Tuning a nanobody against a Petrotogaceae Se/S carrier-like protein

A site that runs from a helix across a neighbouring strand poses a mixed chemical problem. Leucine, isoleucine and aromatic side chains lie among glutamates and lysines, so a binder has to cover nonpolar surface while leaving charged groups with water or a partner. The target here is a putative Se/S carrier protein-like domain-containing protein from Petrotogaceae, and the sequence may represent a single domain of it.

Target sequence: MSENLRTTLDLNEVIIITNYELIEAKKLLEKEKIFSKIFPAPKTVLEACSPVLMISNKDEKKVLKVFENNGIFYKTLIIEKNIIWELLKR

Starting nanobody (VHH): QVQLQESGGGLVQAGGSLRLSCAASGSSFRIPRMGWYRQAPGKEREFVATINLLGSTKYADSVKGRFTISRDNAKNTVYLQMNSLKPEDTAVYYCAVPPGPSYSSLDYIDYWGQGTQVTVSS

Computed backbone of the complex, before any changes:
Amino acid sequence: MSENLRTTLDLNEVIIITNYELIEAKKLLEKEKIFSKIFPAPKTVLEACSPVLMISNKDEKKVLKVFENNGIFYKTLIIEKNIIWELLKR
Amino acid sequence: QVQLQESGGGLVQAGGSLRLSCAASGSSFRIPRMGWYRQAPGKEREFVATINLLGSTKYADSVKGRFTISRDNAKNTVYLQMNSLKPEDTAVYYCAVPPGPSYSSLDYIDYWGQGTQVTVSS
């Protein structure tokens, strides 16, 4: 009946995408009504030299299907507890 | 850092079978796509098979129907079941982590395993 709503506090999965495709990836998720945000790379994700895309891991299957269907290059998926809290502080 | 270790290679007669394994270690990260590649002596490294987290697979035409890729997400391990082996399957087999849709292009692969030798005698 009603859709599950996501907020920033639900974001717990980091997706590392090449800089060229990061904005396009976010636009694709918005088109599919999947909540996401772009954040600076957290210190625990040292492989990312640039902003990262964050999603709720509850949406992971939908996100992966969208990216594979649209040819979005992604290198890895990282589930990080408390990472959003760290990024939102100060 | 993802570290890849292949195993299961060896010498086998034509028509025989082998099962290769590749364990990924070195982080708690989940690996969205893993693949197998091979290189025969004097030839370029080529794509063999790939599998993603959703279980979707792709195969090179030369191995379709004979090879099956699978994965165990709990062990972060990918397998290649090779049946009906032919002498032309002789090669060093490499595990790799391709980015999403670019599984057939070697240019995007930064991490390779050390390889495991498969030799198929006639």

All structures and outcomes here are model predictions, and none comes from an experiment. Numbering is sequential along each chain and follows no antibody scheme. Every change is in the binder's loops, CDR1 to CDR3, and each variant is compared with the parent sequence, meaning the best design so far.

The first variant is L54G in CDR2. The starting design has no reliable placement on the target, so L54 has no assignable partners. The result is a predicted loss. The pose stays uncertain, and contacts cannot say whether the missing side chain or the looser backbone matters.

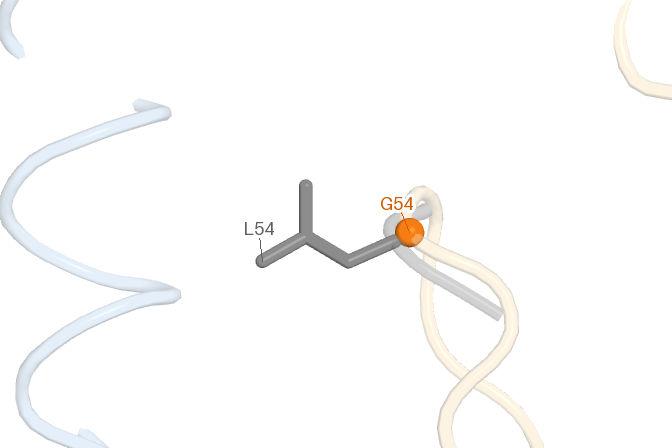
L54G with the old binder laid onto the new pose, old side chain gray and new residue orange; target residues, blue in other close-ups, are too distant to be drawn. Here and below, any dashes link polar atoms that lie close in one sampled model; some don't hold up in repeat predictions, and the text doesn't count them.

P32K+Y108S replaces a CDR1 proline and a CDR3 tyrosine, neither with defined contacts. This also gives a predicted loss. No dependable pose emerges, and the effects of removing the two rings cannot be separated.

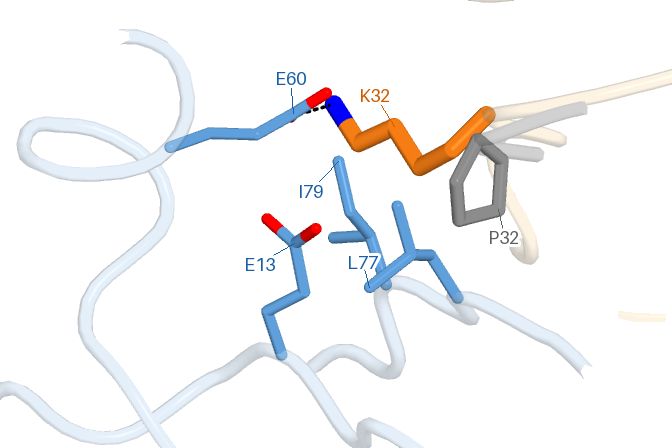
P32K, old binder laid onto the new pose, with target E13, E60, L77 and I79.

N52D+G100N turns a CDR2 amide into an acid and gives a CDR3 glycine a side chain, again at positions without known partners. A predicted loss follows, and the unsettled complex offers no explanation.

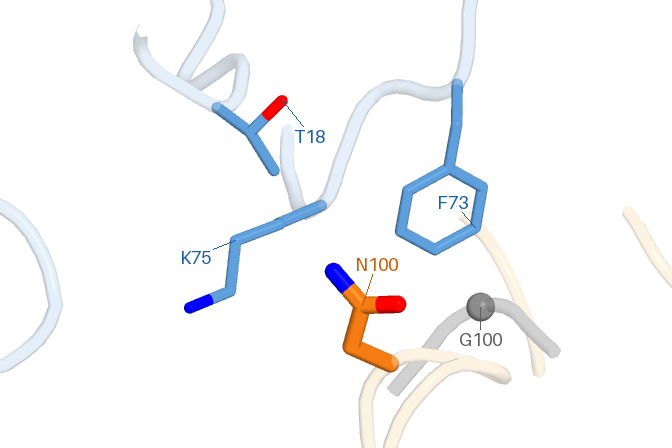
G100N, old binder laid onto the new pose, with target T18, F73 and K75.

P101G exchanges a rigid CDR3 proline, its contacts undefined, for flexible glycine. The prediction is essentially unchanged. The binder still finds no clear placement, and the starting design remains the parent sequence.

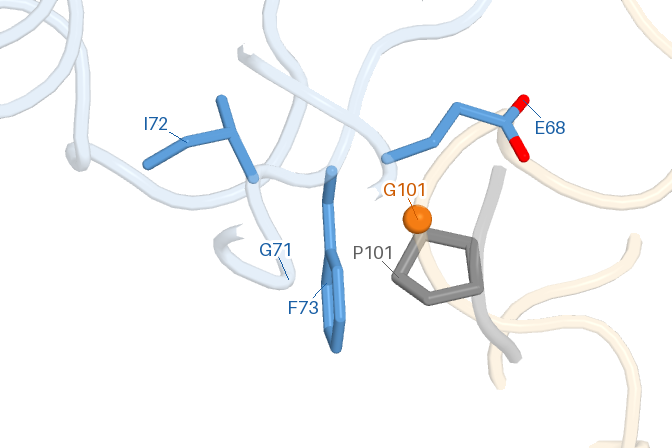
P101G beside target E68, G71, I72 and F73.

P32R+Y108K puts positive charges at two CDR1 and CDR3 positions that still lack assigned partners. The pair comes out as a predicted loss, with a pose too uncertain to interpret.

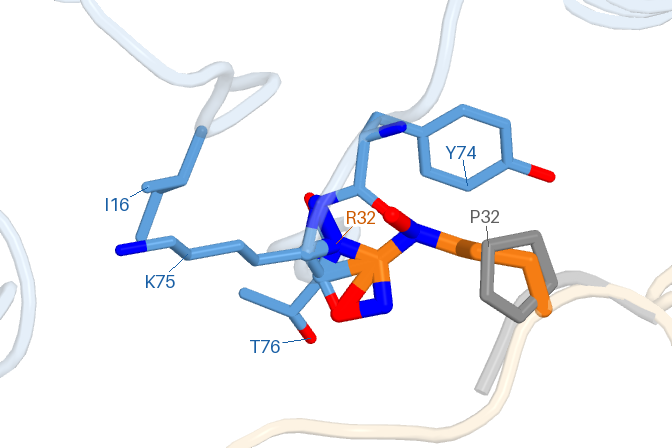
P32R, old binder laid onto the new pose, with target I16, Y74, K75 and T76.

F29R+R30L reverses the order of a nonpolar and a basic residue in CDR1, where contacts are likewise undefined. The model returns a predicted loss. Neither new side chain can be placed reliably, so the cause stays open.

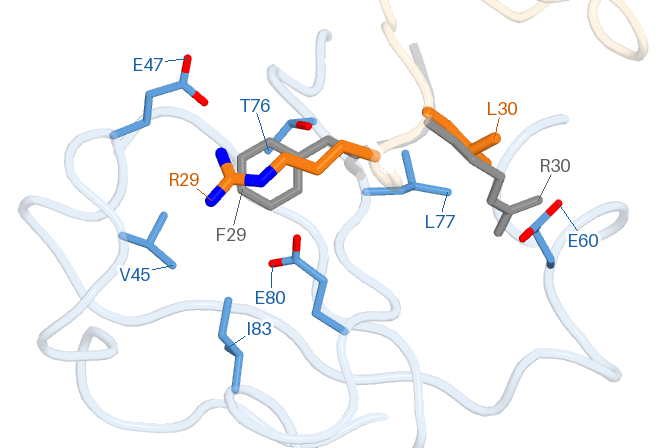
F29R+R30L with target V45, E47, E60, T76, L77, E80 and I83.

S56D adds a negative charge in CDR2, replacing a serine with no established partner. It brings a predicted gain and is carried forward. The binder now has a defined pose, yet D56 makes no consistent contact with the target. An indirect effect on loop shape or electrostatics is possible, but the contacts do not explain the result.

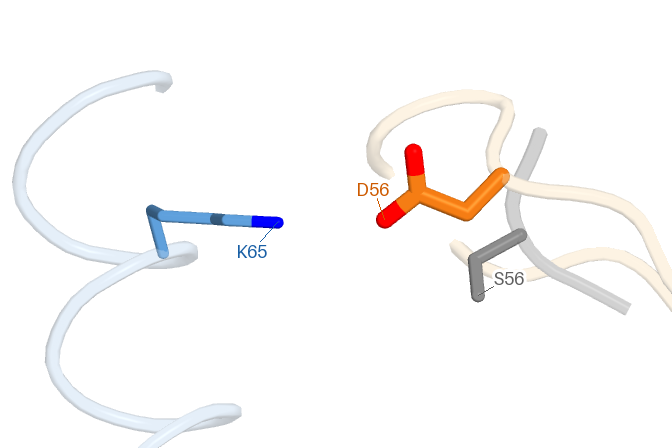
S56D near target K65.

F29M+L54A alters two nonpolar contacts. In the new parent sequence, F29 rests against target I16, V45, K75, T76 and L77, while L54 lies on the target helix at K61, L64 and K65. The outcome is a predicted loss, and the pose becomes uncertain again. Losing the flat ring, shortening the leucine, or both probably leaves too little nonpolar surface buried.

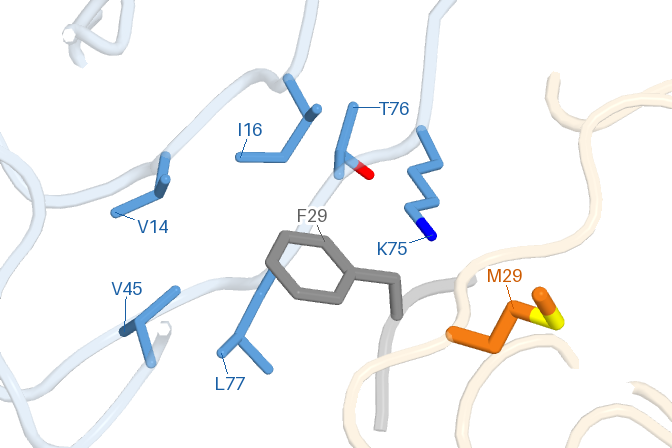
F29M laid onto the earlier pose, with target V14, I16, V45, K75, T76 and L77.

R33H+P99R changes a CDR1 arginine that grazes target E68 and a CDR3 proline that grazes target F73. This is a predicted gain, and both changes join the parent sequence. H33 hydrogen bonds to E68, while R99 only brushes F73. Elsewhere, binder P32 picks up target K75 and binder P101 leaves target G71. The compact histidine may fit better than a long arginine, although this variant cannot divide the credit between the changes.

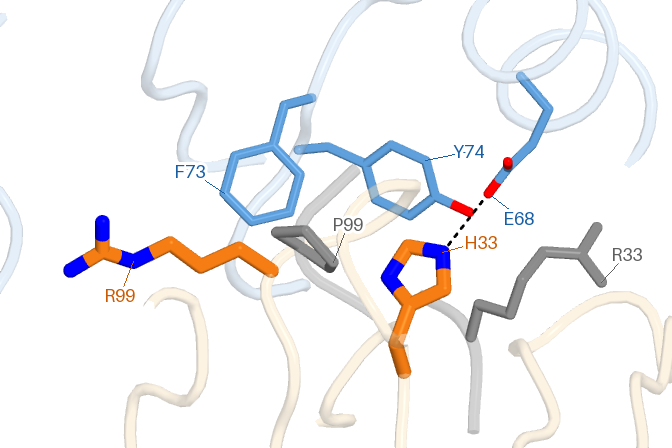
R33H+P99R with target E68, F73 and Y74.

R99V puts a small branched residue in place of the arginine lightly touching target F73. It registers as a predicted loss. V99 makes only marginal contact with target N19 and F73, so direct packing explains little. Arginine's charge may suit the acidic residues of the target, or valine may bias the loop's shape.

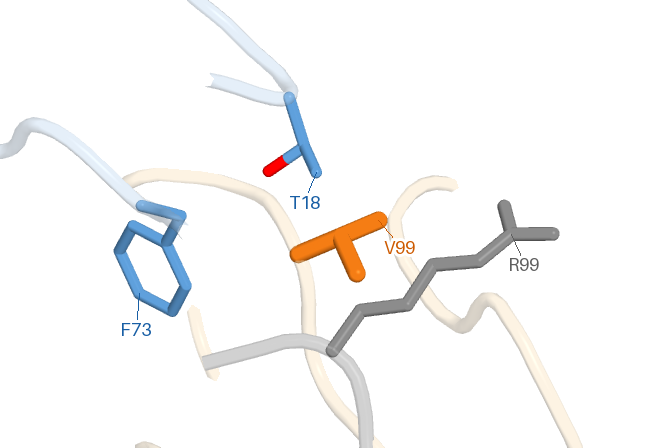
R99V with target T18 and F73.

H33L removes the imidazole that hydrogen bonds to target E68. The predicted loss is large, and the binder no longer settles into a pose. Leucine is similar in size, but its side chain cannot hydrogen bond, which suggests that this position depends on polarity, a flat shape, or both.

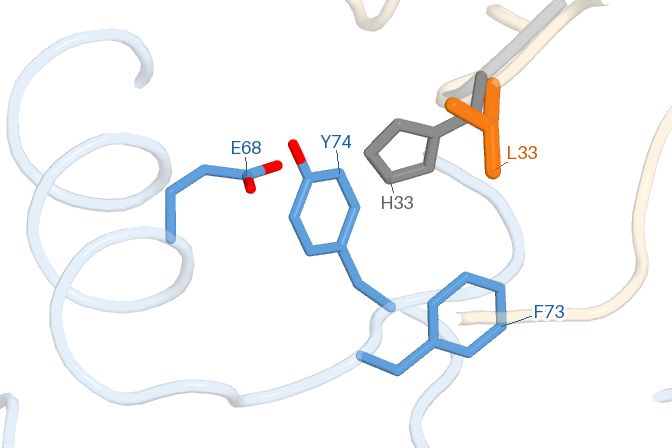
H33L with target E68, F73 and Y74.

P32L+G100M enlarges two residues: P32 sits against target Y74, K75 and T76, and G100 skims target F73. A large predicted loss results, with no reliable placement. Proline restricts the backbone and glycine permits unusual turns, so either replacement could distort its loop as well as crowd the interface.

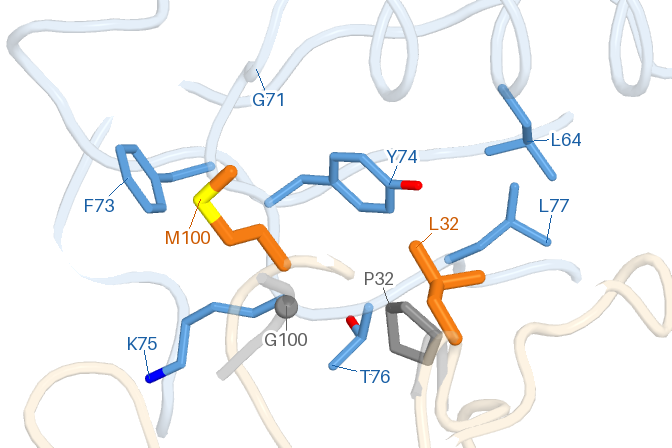
P32L+G100M with target L64, G71 and F73 through L77.

S28T+R99P adds a methyl group to a CDR1 serine lying against target E80 and restores proline where arginine brushes target F73. Together they give a predicted loss. T28 no longer meets E80 and only grazes target L77, while P99 keeps the faint F73 contact. The lost E80 contact is a plausible cause, but the reversion may also contribute.

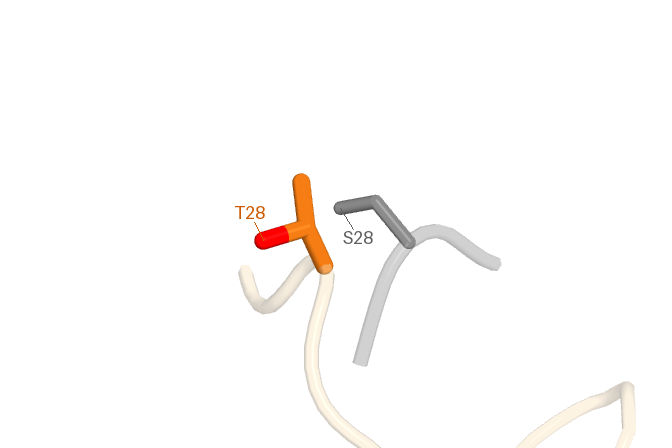
S28T, old binder laid onto the new pose, with no target residue near enough to draw.

F29L+L54M keeps both positions nonpolar. At this stage F29 covers target T76 and I78, and L54 covers target K61, L64 and K65. The variant shows a large predicted loss and has no dependable pose. Together with F29M+L54A, it suggests that at least one of these positions needs a particular shape as well as hydrophobicity.

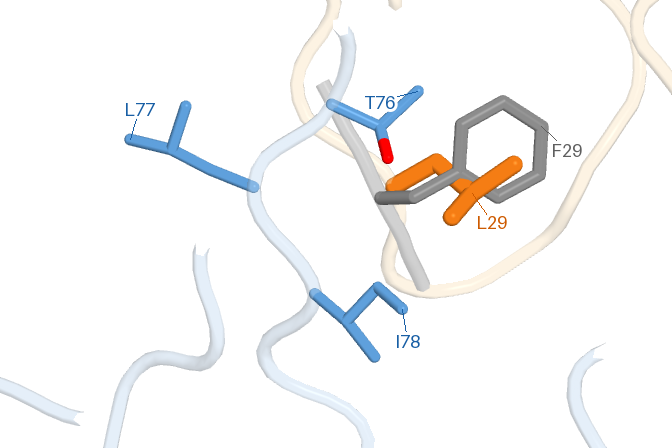
F29L with target T76, L77 and I78.

S28T+R30L changes the serine against target E80 and the arginine next to it. R30 forms salt bridges with target E13 and E60, and its backbone hydrogen bonds to that of target L77. The model gives a large predicted loss, and the placement becomes uncertain. Leucine could in principle keep the backbone bond but cannot pair with glutamates, a likely cost that is not isolated from S28T.

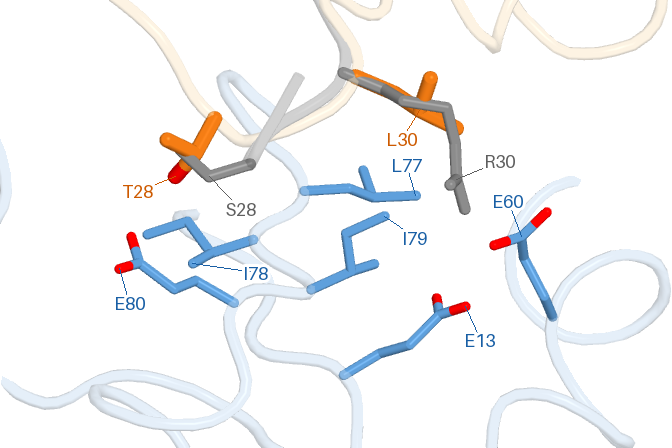
S28T+R30L laid onto the earlier pose, with target E13, E60 and L77 through E80.

L53W enlarges a CDR2 leucine that touches L64 on the target helix and L77 on the strand. It produces a large predicted gain and enters the parent sequence. W53 keeps both contacts and adds a hydrogen bond to target E60. The indole probably suits this spot because it offers a broad face to the leucines and an NH to the neighbouring carboxylate.

The CDR1 contacts shift too. S28 now hydrogen bonds to target E80, F29 also reaches E80, and R30 meets target I79. The salt bridge from R30 to target E13 and the hydrogen bond from H33 to target E68 disappear, so neither seems indispensable.

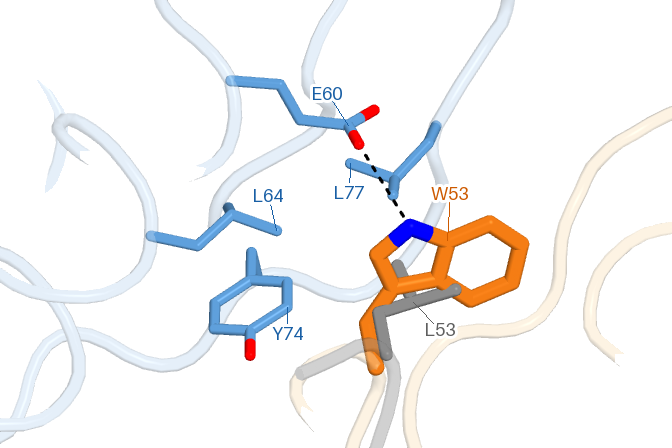
L53W with target E60, L64, Y74 and L77.

N52G+L54G removes the side chains on either side of W53. N52 hydrogen bonds to target E68, and L54 lies across target K61, L64 and K65. The result is a large predicted loss with no clear pose. The loop probably gives up much of its hold on the helix, and the added flexibility may also unsettle W53.

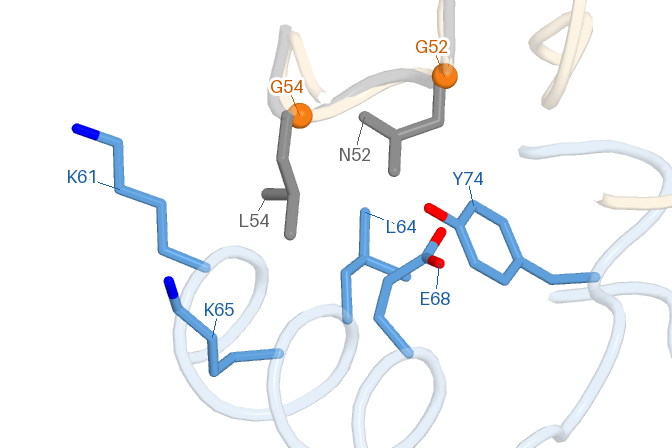
N52G+L54G laid onto the earlier pose, with target K61, L64, K65, E68 and Y74.

S28D+G100D introduces acids where S28 hydrogen bonds to target E80 and G100 skims target F73. Here too the predicted loss is large. D28 has no stable partner, binder F29 loses its contact with E80, and D100 still only skims F73. Repulsion between D28 and E80 is a reasonable inference, though replacing the glycine may carry its own cost.

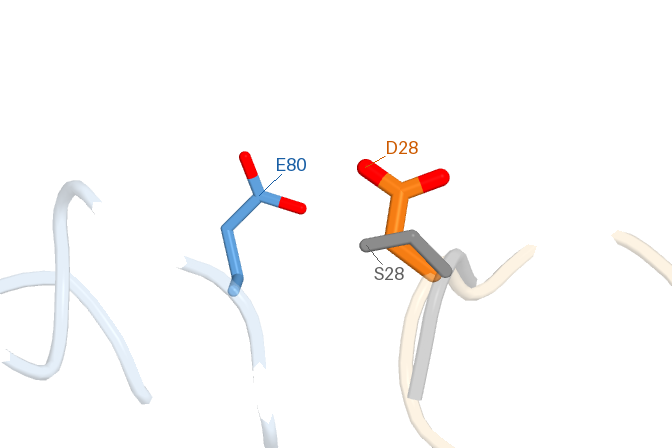
S28D with target E80.

H33Y replaces a histidine that now rests on target F73 and Y74 and hydrogen bonds to the Y74 backbone. It leads to a large predicted loss. Y33 still touches both aromatic residues and both packs against and hydrogen bonds to target E68, but the backbone bond is gone. Binder D56 also no longer sits near the like charge of E68, which evidently does not compensate. Taken with H33L, this suggests a need for a small polar ring that a bond to E68 alone cannot replace.

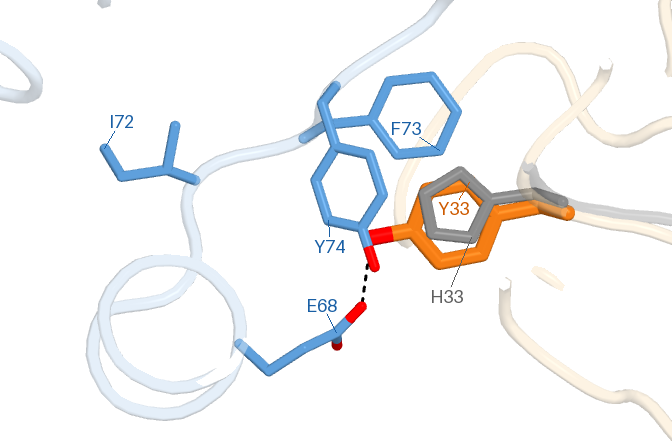
H33Y with target E68, I72, F73 and Y74.

The best design overall is R33H+L53W+S56D+P99R, a large predicted gain over the start with a confidently modelled interface.

Final sequence: QVQLQESGGGLVQAGGSLRLSCAASGSSFRIPHMGWYRQAPGKEREFVATINWLGDTKYADSVKGRFTISRDNAKNTVYLQMNSLKPEDTAVYYCAVPRGPSYSSLDYIDYWGQGTQVTVSS

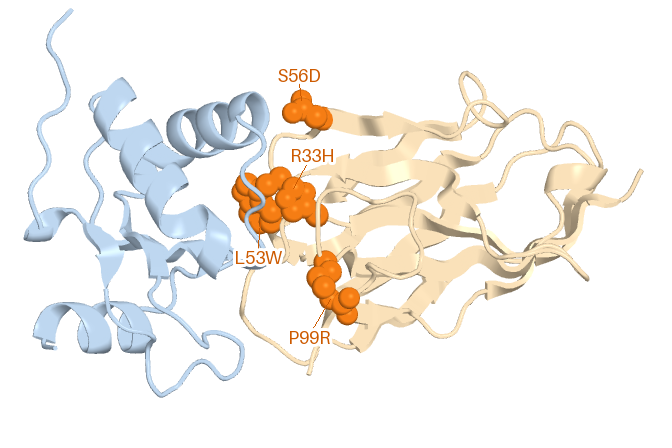
The final complex, target pale blue and binder pale orange, with side chains that differ from the start as orange spheres.

The predictions favor a binder that lays CDR1 along the target strand and CDR2 against the helix. In CDR1, they favor a small neutral hydrogen bond donor at 28 for target E80, and phenylalanine at 29 against target V45, T76, I78, E80 and I83. Arginine at 30 pairs its backbone with target L77 and leans on I79, proline at 32 fits against target Y74 through L77, and histidine at 33 reaches the Y74 backbone.

In CDR2, the clearest preference is tryptophan at 53, spanning target L64 and L77 while bonding to E60. It is flanked by an amide at 52 for target E68 and a leucine at 54 for K61, L64 and K65. Binder D56 and R99 are favored without a clear contact explanation, D56 despite lying near target E68, and CDR3 contributes mainly P101 against target F73.

The predictions disfavor leucine or tyrosine at 33 and valine at 99. On evidence mostly from paired changes, they also disfavor acids at 28 and 100, bulkier residues at 32 and 100, and replacing F29, R30, N52 or L54.